# Editing a nanobody against a cupin domain-containing protein

The target is a cupin domain-containing protein from a Chitinophagaceae bacterium.

Target sequence: MRYLIVFACFSVTNLFAQSHVSLDTLIPKGAYENISLQPLNSDSNVTSIVIWIKEEVKPHLHATHSEHAYILEGSGRMLLDGKTIDVKAGDLIFMPQGIVHAVKVTSAVPMKVLSIQAPAFDGKDRIAVDVQW

Starting nanobody, numbered sequentially along the chain: QVQLVESGGGLVQAGGSLRLSCAASGSTSSIVLMGWYRQAPGKQRDFLAVILSDGRPKYADSVKGRFTISRDNAKNTAYLQMNSLKVEDTAVYYCAAVLRGGTGKHYWGQGTQVTVSS

Modelled complex:
Amino acid sequence: MRYLIVFACFSVTNLFAQSHVSLDTLIPKGAYENISLQPLNSDSNVTSIVIWIKEEVKPHLHATHSEHAYILEGSGRMLLDGKTIDVKAGDLIFMPQGIVHAVKVTSAVPMKVLSIQAPAFDGKDRIAVDVQW
Amino acid sequence: QVQLVESGGGLVQAGGSLRLSCAASGSTSSIVLMGWYRQAPGKQRDFLAVILSDGRPKYADSVKGRFTISRDNAKNTAYLQMNSLKVEDTAVYYCAAVLRGGTGKHYWGQGTQVTVSS
């Protein structure tokens, strides 16, 4: 009689992710020149990130993601599909797939933004577009 | 200023193939990208694909593997090869271009109807 040895493969090590984050007290972890990113939460459907911008985000588009940006602090001018809009704390901006957008910060403090991207952000879906604005 | 004219739309059976063309005229040397979008009745315009002036393509996940964008810079023409078509691909298909030195505004064609029957 041979014993059947069943190997149960437990390969999953879940990295701890915080499901509750107080955004109003969140600050950059260190010095940065223009942009600081703090990933918050992610699953296969969605990624949330806090972004601090001192000066600008250059013109680009996302091919595989839609993005909502909620402005927590500061103000700026946004390029969105050929139009320039003034944005400030409390504004929600939707950047659909394939639409060119950019930011110039106008406030003395950095612009602090909650970025929500769907589906999950892989770090590669930012296509630079050589436009002037 | 550019003008964009789409062609190649029509009726096709599910599982079939169709090739769309977009001919650009005007300030075509300033084009930094060309793209394809679609709009089904009652829906927002959806991004499908973009091709950069250097020939690099990018795709929405919904069409990756089924659709192929290409361009012929000598003819100022972008193409969309659509394979394995589904009924949910039924839409008006729009070509777009973005110009170097502009504001990032999309210039749009008039659209071409694609109808996929079951």
């Amino acid at each position: 009689m041979r014993y059947l040895i069943v190997f149960a493969c437990f390969s999953v090590t879940n990295l701890f992710a915080q499901s509750h984050v107080s955004l109003d007290t969140l600050i950059p972890k260190g010095a940065y020149e223009n942009i600081s990113l703090q990933p918050l939460n992610s699953d296969s459907n969605v990624t949330s990130i806090v972004i601090w911008i001192k000066e600008e985000v250059k013109p680009h588009l996302h091919a595989t993601h839609s993005e909502h940006a909620y402005i927590l602090e500061g103000s700026g001018r946004m390029l969105l599909d050929g139009k320039t809009i003034d944005v400030k704390a409390g504004d929600l901006i939707f950047m659909p797939q394939g639409i060119v957008h950019a930011v110039k910060v106008t406030s003395a403090v950095p612009m602090k933004v909650l970025s929500i991207q769907a589906p999950a952000f892989d770090g590669k879906d930012r296509i630079a577009v050589d436009v002037q604005w | 200023q550019v003008q964009l004219v789409e062609s190649g739309g029509g009726l096709v059976q599910a599982g079939g193939s169709l090739r769309l063309s977009c001919a650009a005229s005007g300030s075509t040397s300033s084009i930094v990208l060309m793209g394809w979008y679609r709009q089904a009745p009652g829906k927002q315009r959806d991004f499908l694909a973009v091709i950069l002036s250097d020939g690099r393509p990018k795709y929405a996940d919904s069409v990756k593997g089924r659709f192929t964008i290409s361009r012929d810079n000598a003819k100022n023409t972008a193409y969309l090869q659509m394979n394995s078509l589904k009924v949910e691909d039924t839409a008006v298909y729009y070509c777009a271009a973005v110009l170097r030195g502009g504001t990032g505004k999309h210039y749009w064609g008039q659209g071409t109807q694609v109808t996929v029957s079951s």

All structures here are computed, and every ranking is a prediction drawn from a modeled interface rather than a measurement.

## CDR3 and the neighboring loops

The first mutant, T103S in the binder's CDR3, ranks better than the start and becomes the best design so far. Thr103 rests against target Gly82 and hydrogen-bonds to its backbone. Serine, smaller by a methyl group, stays against Gly82 and bonds to it backbone to backbone.

Nearby, binder Val32 gains contact with target Val129, binder Arg100 shifts its packing from target Asp130 to Gln132, and binder Gly102 loses its backbone bond to Gln132. The benefit may come from the loop settling differently as a whole.

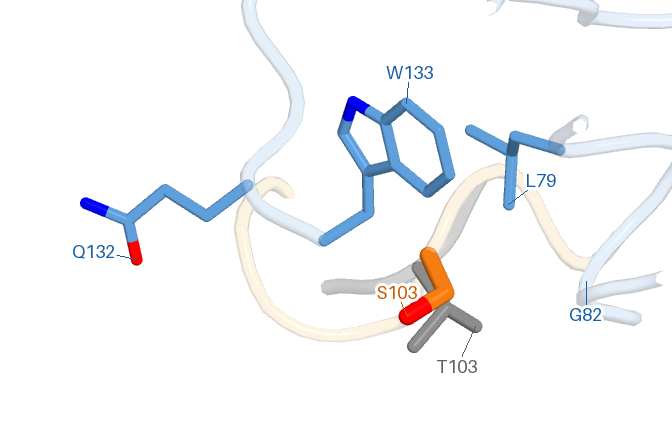
T103S, with the old side chain in gray, the new one in orange, and target Leu79, Gly82, Gln132 and Trp133 in blue. Dashes in these pictures mark polar contacts in a single prediction; the description keeps to bonds found in a majority of the models.

V32L, in CDR1, ranks far worse and is dropped. Binder Val32 lies against target Val129 and Asp130, but the leucine mutant cannot be placed on the target with confidence. With no reliable new contacts to compare, the cause remains uncertain.

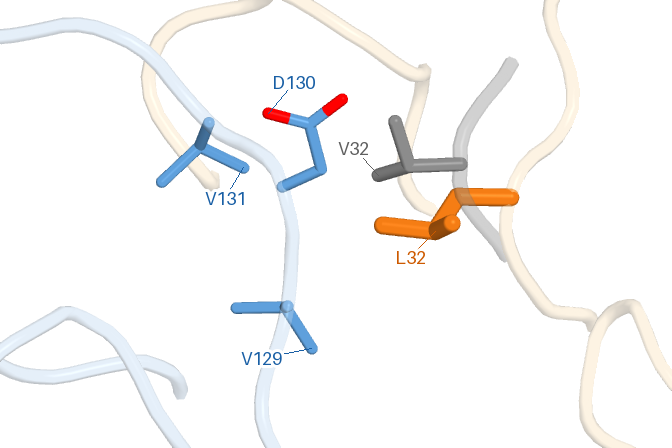
V32L with target Val129, Asp130 and Val131.

With G101E in CDR3, the design ranks better, and the edit is carried forward alongside T103S. Glycine and glutamate both only graze target Gln132, so the contacts do not explain the gain. One possibility is that replacing a flexible glycine narrows the range of shapes the loop can take.

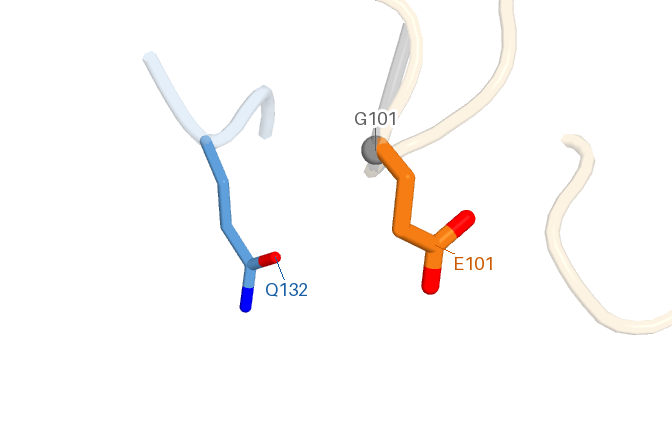
G101E beside target Gln132.

The CDR2 edit K58A leaves the ranking about the same and is not kept. Binder Lys58 leans on target Ile127, whereas the short alanine hardly reaches Ile127 or target Ala63. The lysine's packing therefore seems to contribute little.

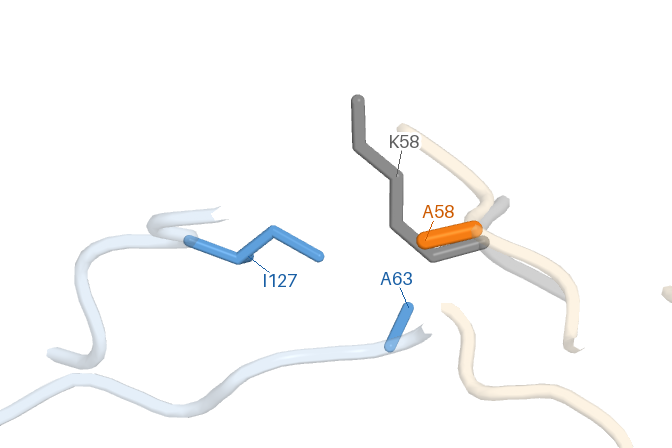
K58A with target Ala63 and Ile127.

A mutant pairing V32I with S103T ranks worse than the best design so far. Binder Ile32 keeps valine's contacts with target Val129 and Asp130 and adds Val131. The restored Thr103 still hydrogen-bonds to the backbone of target Gly82, but its packing moves from Gly82 to Trp133. The result agrees with the earlier preference for serine, although neither edit can be blamed alone, and both are discarded.

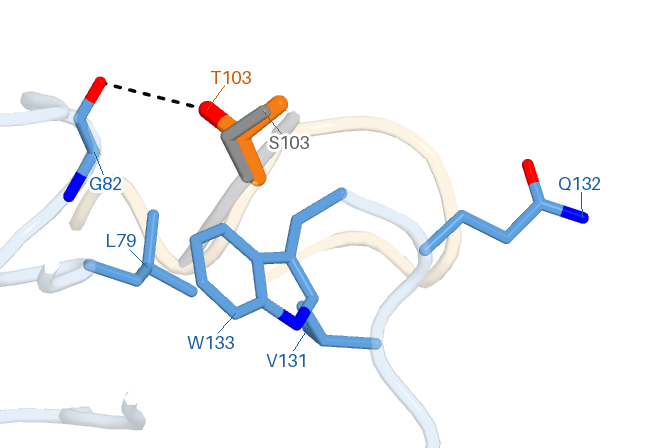
S103T among target Leu79, Gly82, Val131, Gln132 and Trp133.

Combining V32L and K58A gives about the same rank as the best design so far, which stands. Binder Leu32 packs against target Val129, Asp130 and Val131, while Ala58 again gives up close contact with target Ile127. Leucine can evidently fit here in the model, so a simple clash is a poor explanation for its earlier result. The contacts do not show why the pair fares so differently from V32L alone.

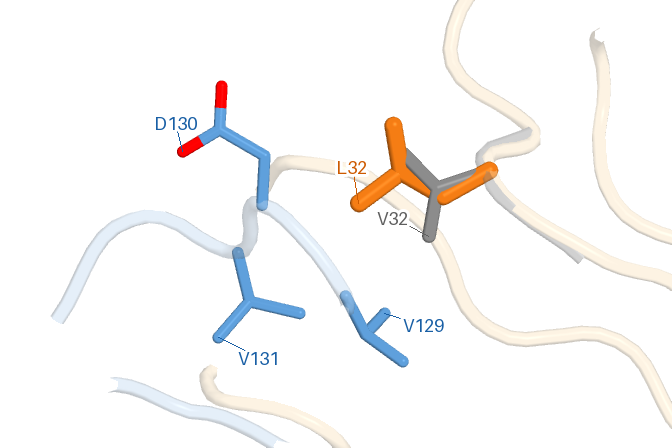
V32L alongside target Val129, Asp130 and Val131.

E101K with S103A, both in CDR3, also ranks about level, and neither edit is retained. Binder Lys101 brushes target Gln132 as lightly as glutamate does, despite the reversed charge. Ala103 preserves both the packing and the backbone hydrogen bond with target Gly82. A bond between backbones needs no side-chain hydroxyl, which may be why alanine can stand in for serine.

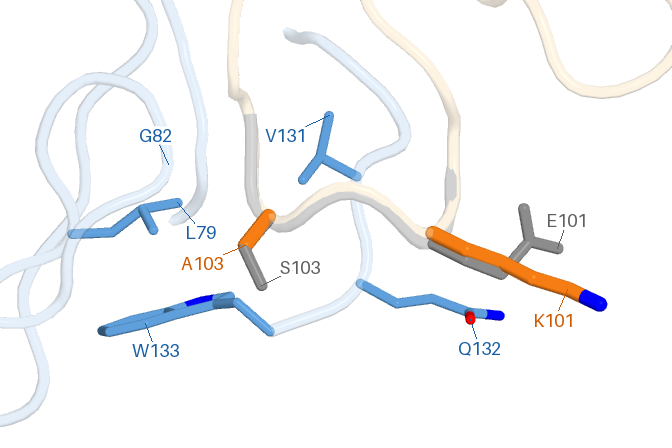
S103A and E101K with target Leu79, Gly82, Val131, Gln132 and Trp133.

When V32I is joined by the CDR3 edit G104N, the mutant ranks far worse and is set aside. Ile32 again adds target Val131 to valine's contacts. Binder Gly104 sits loosely near target Asp81, Gly82, Val100 and Val131, but asparagine keeps only a faint contact with Gly82.

Around it, binder Ser103 loses its hold on Gly82, and binder His106 loses its backbone bond to Asp81. New packing appears, with binder Lys105 against target Val131 and Trp133 and binder Trp108 against target Ile99, but it does not compensate. Glycine may permit a loop shape that asparagine disturbs, though this pair does not isolate G104N.

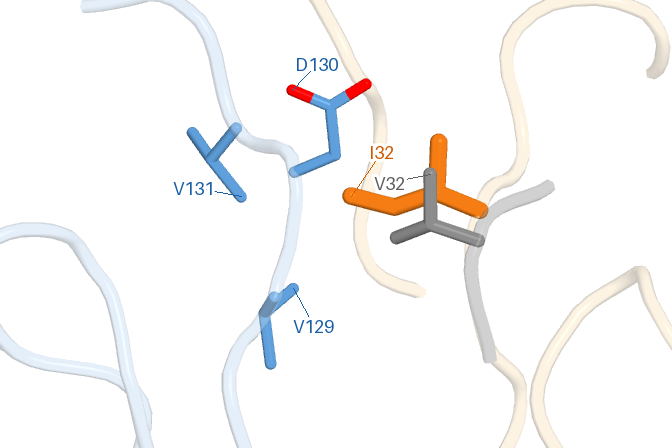
V32I with target Val129, Asp130 and Val131.

## Along the target stretch from Ile127 to Gln132

L33Y, in CDR1, ranks worse, so leucine stays. Binder Leu33 packs against target Val129, and the larger tyrosine reaches target Leu61 and Val100 as well. Meanwhile, binder His106 loses hydrogen bonds to target Asp81 and the backbone of Gly98. The ring may gain its extra hydrophobic contact at the cost of displacing CDR3.

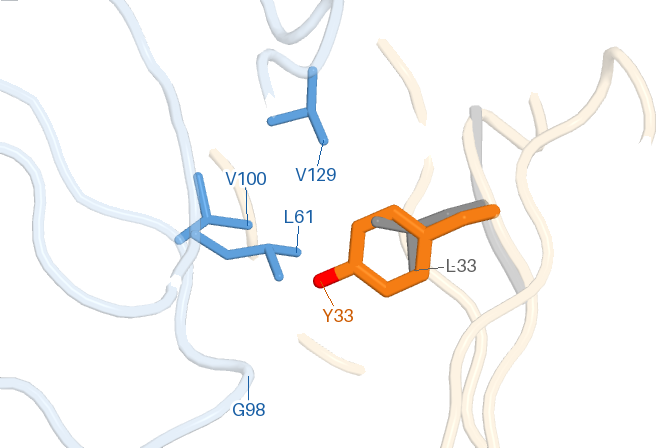
L33Y among target Leu61, Gly98, Val100 and Val129.

The CDR2 mutant L52D ranks worse too and is dropped. Binder Leu52 makes a nonpolar contact with target Ile127, while aspartate finds no lasting partner. Binder Lys58 gains a hydrogen bond to the backbone of target Lys124, but binder Val32 and Leu33 both lose their packing on the target. A carboxylate is costly to shield from water beside an isoleucine, which plausibly loosens this whole hydrophobic patch.

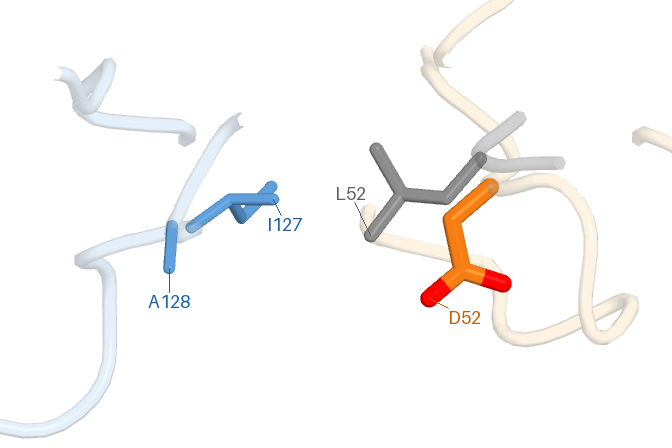
L52D beside target Ile127 and Ala128.

E101Q makes little difference to the ranking, and Glu101 remains. Glutamine has nearly the same shape without the charge, and it too only skims target Gln132. Together with the lysine mutant, this suggests that the gain at binder position 101 owes more to leaving glycine behind than to adding a negative charge.

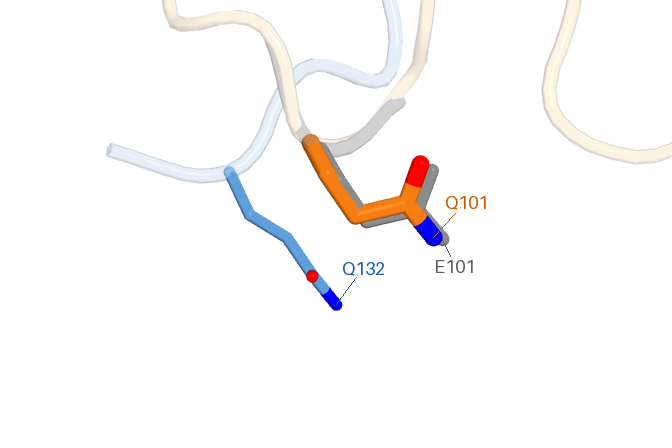
E101Q beside target Gln132.

Back in CDR1, L33Q ranks far worse and is discarded. Glutamine still lies against target Val129, as leucine does, but binder Val32 loses that contact. Binder His106 also loses hydrogen bonds to target Asp81 and Gly98, as in the tyrosine mutant. A polar amide probably suits this nonpolar surface poorly, and both substitutions suggest that Leu33 helps keep CDR3 positioned on the target.

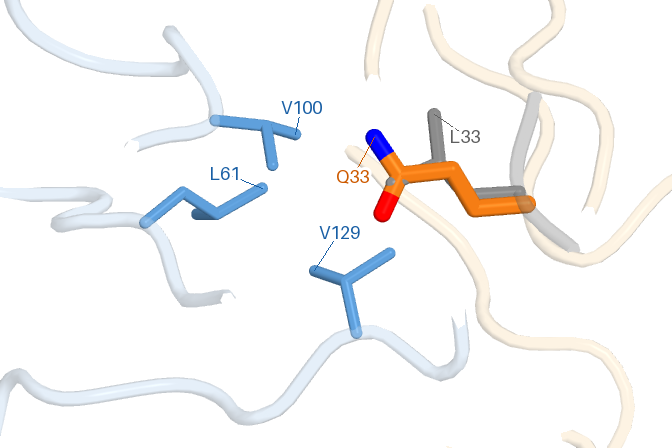
L33Q with target Leu61, Val100 and Val129.

The mutant carrying V32S and R100K ranks on a par with the best design so far and does not replace it. Binder Ser32 trades valine's packing for a hydrogen bond to the backbone of target Asp130. In CDR3, Lys100 retains arginine's salt bridge to Asp130 and its backbone bond with target Gln132, while its packing shifts from Gln132 to Asp130. Either positively charged side chain seems able to serve this aspartate.

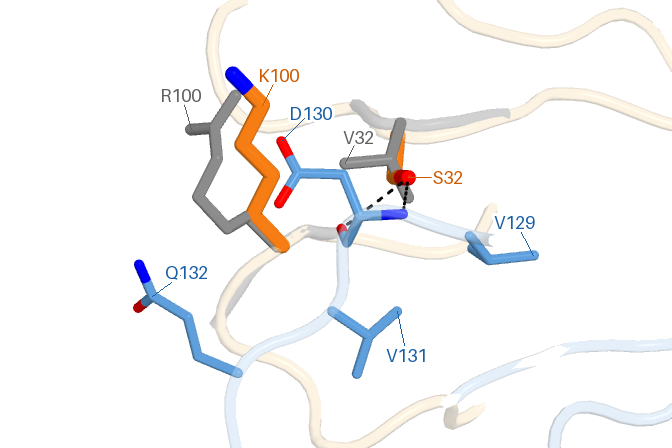
R100K and V32S with target Val129, Asp130, Val131 and Gln132.

## CDR3 between target Asp130 and Asp81

Y59L in CDR2, together with R100N, ranks worse, and neither is kept. Binder position 59 has only a glancing contact with target Ala63 and Thr64, whether it holds tyrosine or leucine. Asn100 keeps the backbone bond with target Gln132 but loses the packing there and the salt bridge to Asp130. Binder Val32 also stops packing against Asp130. The missing charge is a likely cause, although an effect of Y59L cannot be excluded.

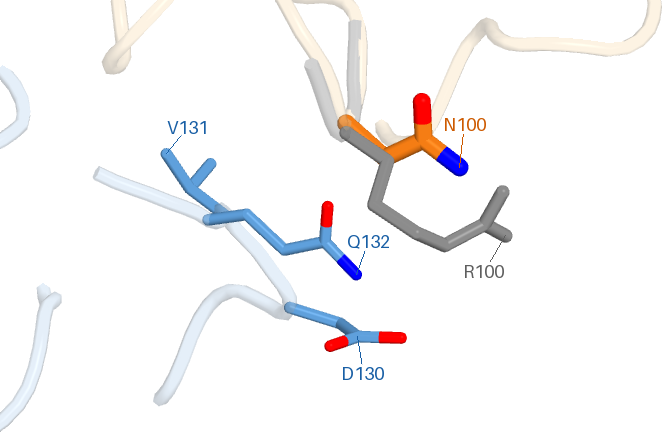
R100N with target Asp130, Val131 and Gln132.

R100K paired with H106L, both in CDR3, ranks better, and this mutant becomes the best design so far. Lys100 reproduces arginine's salt bridge with target Asp130 and its backbone bond and packing with Gln132. Leu106 keeps the bond from its own backbone to target Asp81, but gives up histidine's side-chain bonds to Asp81 and Gly98 and its packing on Ile99. Binder Val32 also eases away from target Val129 and Asp130.

Since contacts are only lost, they do not account for the improvement. Neither edit is tested alone, so the credit belongs to the pair.

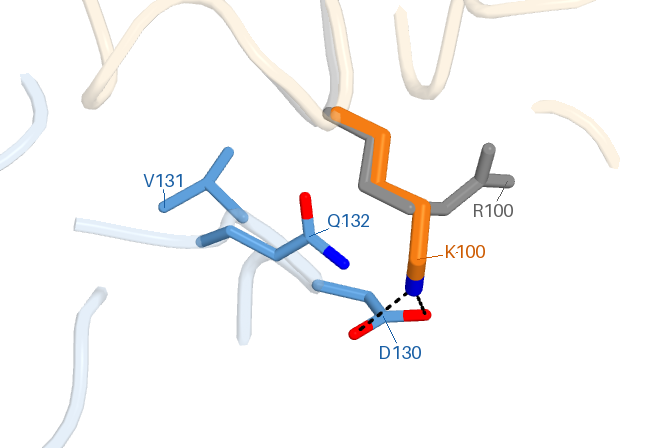
R100K with target Asp130, Val131 and Gln132.

On this new background, V32A with S103A ranks worse, and both are dropped. Binder Val32 now only grazes target Val129, Asp130 and Val131, and alanine stays faintly in touch with Val129 and Asp130. Ala103 keeps serine's contacts with target Gly82, while binder Lys100 loses its packing against target Gln132. Trimming both side chains may leave the loops less well supported, but their separate effects are unresolved.

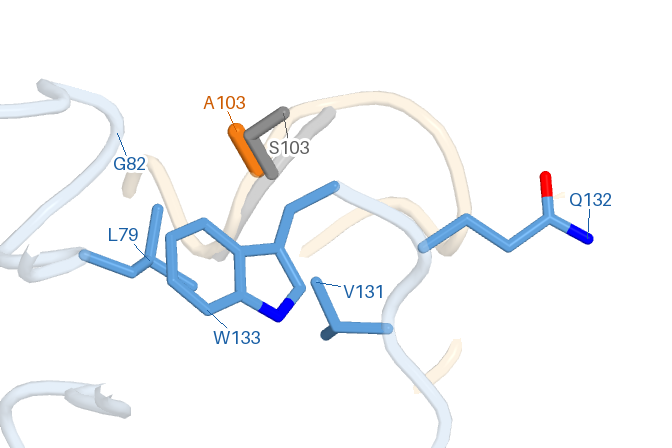
S103A among target Leu79, Gly82, Val131, Gln132 and Trp133.

## The whole interface

The best design overall carries R100K, G101E, T103S and H106L. It ranks far better than the starting nanobody, and its interface is predicted with confidence.

Final sequence: QVQLVESGGGLVQAGGSLRLSCAASGSTSSIVLMGWYRQAPGKQRDFLAVILSDGRPKYADSVKGRFTISRDNAKNTAYLQMNSLKVEDTAVYYCAAVLKEGSGKLYWGQGTQVTVSS

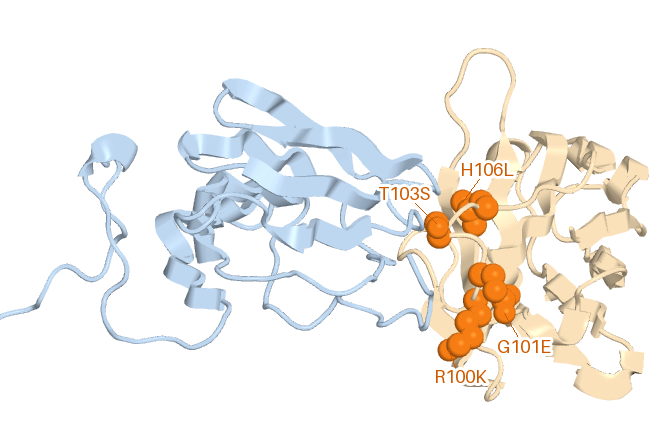
The final complex, with the target in pale blue, the binder in pale orange, and side chains that differ from the start as orange spheres.

The predictions favor a binder that meets target Val129 and Ile127 with medium-sized aliphatic side chains, here Leu33 and Leu52. Binder Lys58 also covers Ile127 but appears dispensable. The framework supplies contacts that no edit tests: binder Tyr37 hydrogen-bonds to the backbone of target Gly98, Phe47 lies against target Ala63, Gln97 and Gly98, and Asp61 rests on target Thr64.

In CDR3, the predictions favor a positive side chain at position 100 to pair with target Asp130, best seen as Lys100 combined with Leu106. Much of the loop's remaining contact runs through its backbone, from positions 100, 103 and 106 to target Gln132, Gly82 and Asp81, respectively. Serine is preferred to threonine at 103, and glutamate or glutamine to glycine at 101. Keeping Gly104 and CDR1's Val32 is the cautious choice, although that evidence comes mostly from paired edits.

The changes to avoid are a bulky aromatic or polar amide at binder position 33, an acid at 52, and probably the loss of positive charge at 100. Extra contacts alone do not improve predicted binding, particularly when they come at the expense of CDR3's backbone bonds to target Asp81 and Gly82.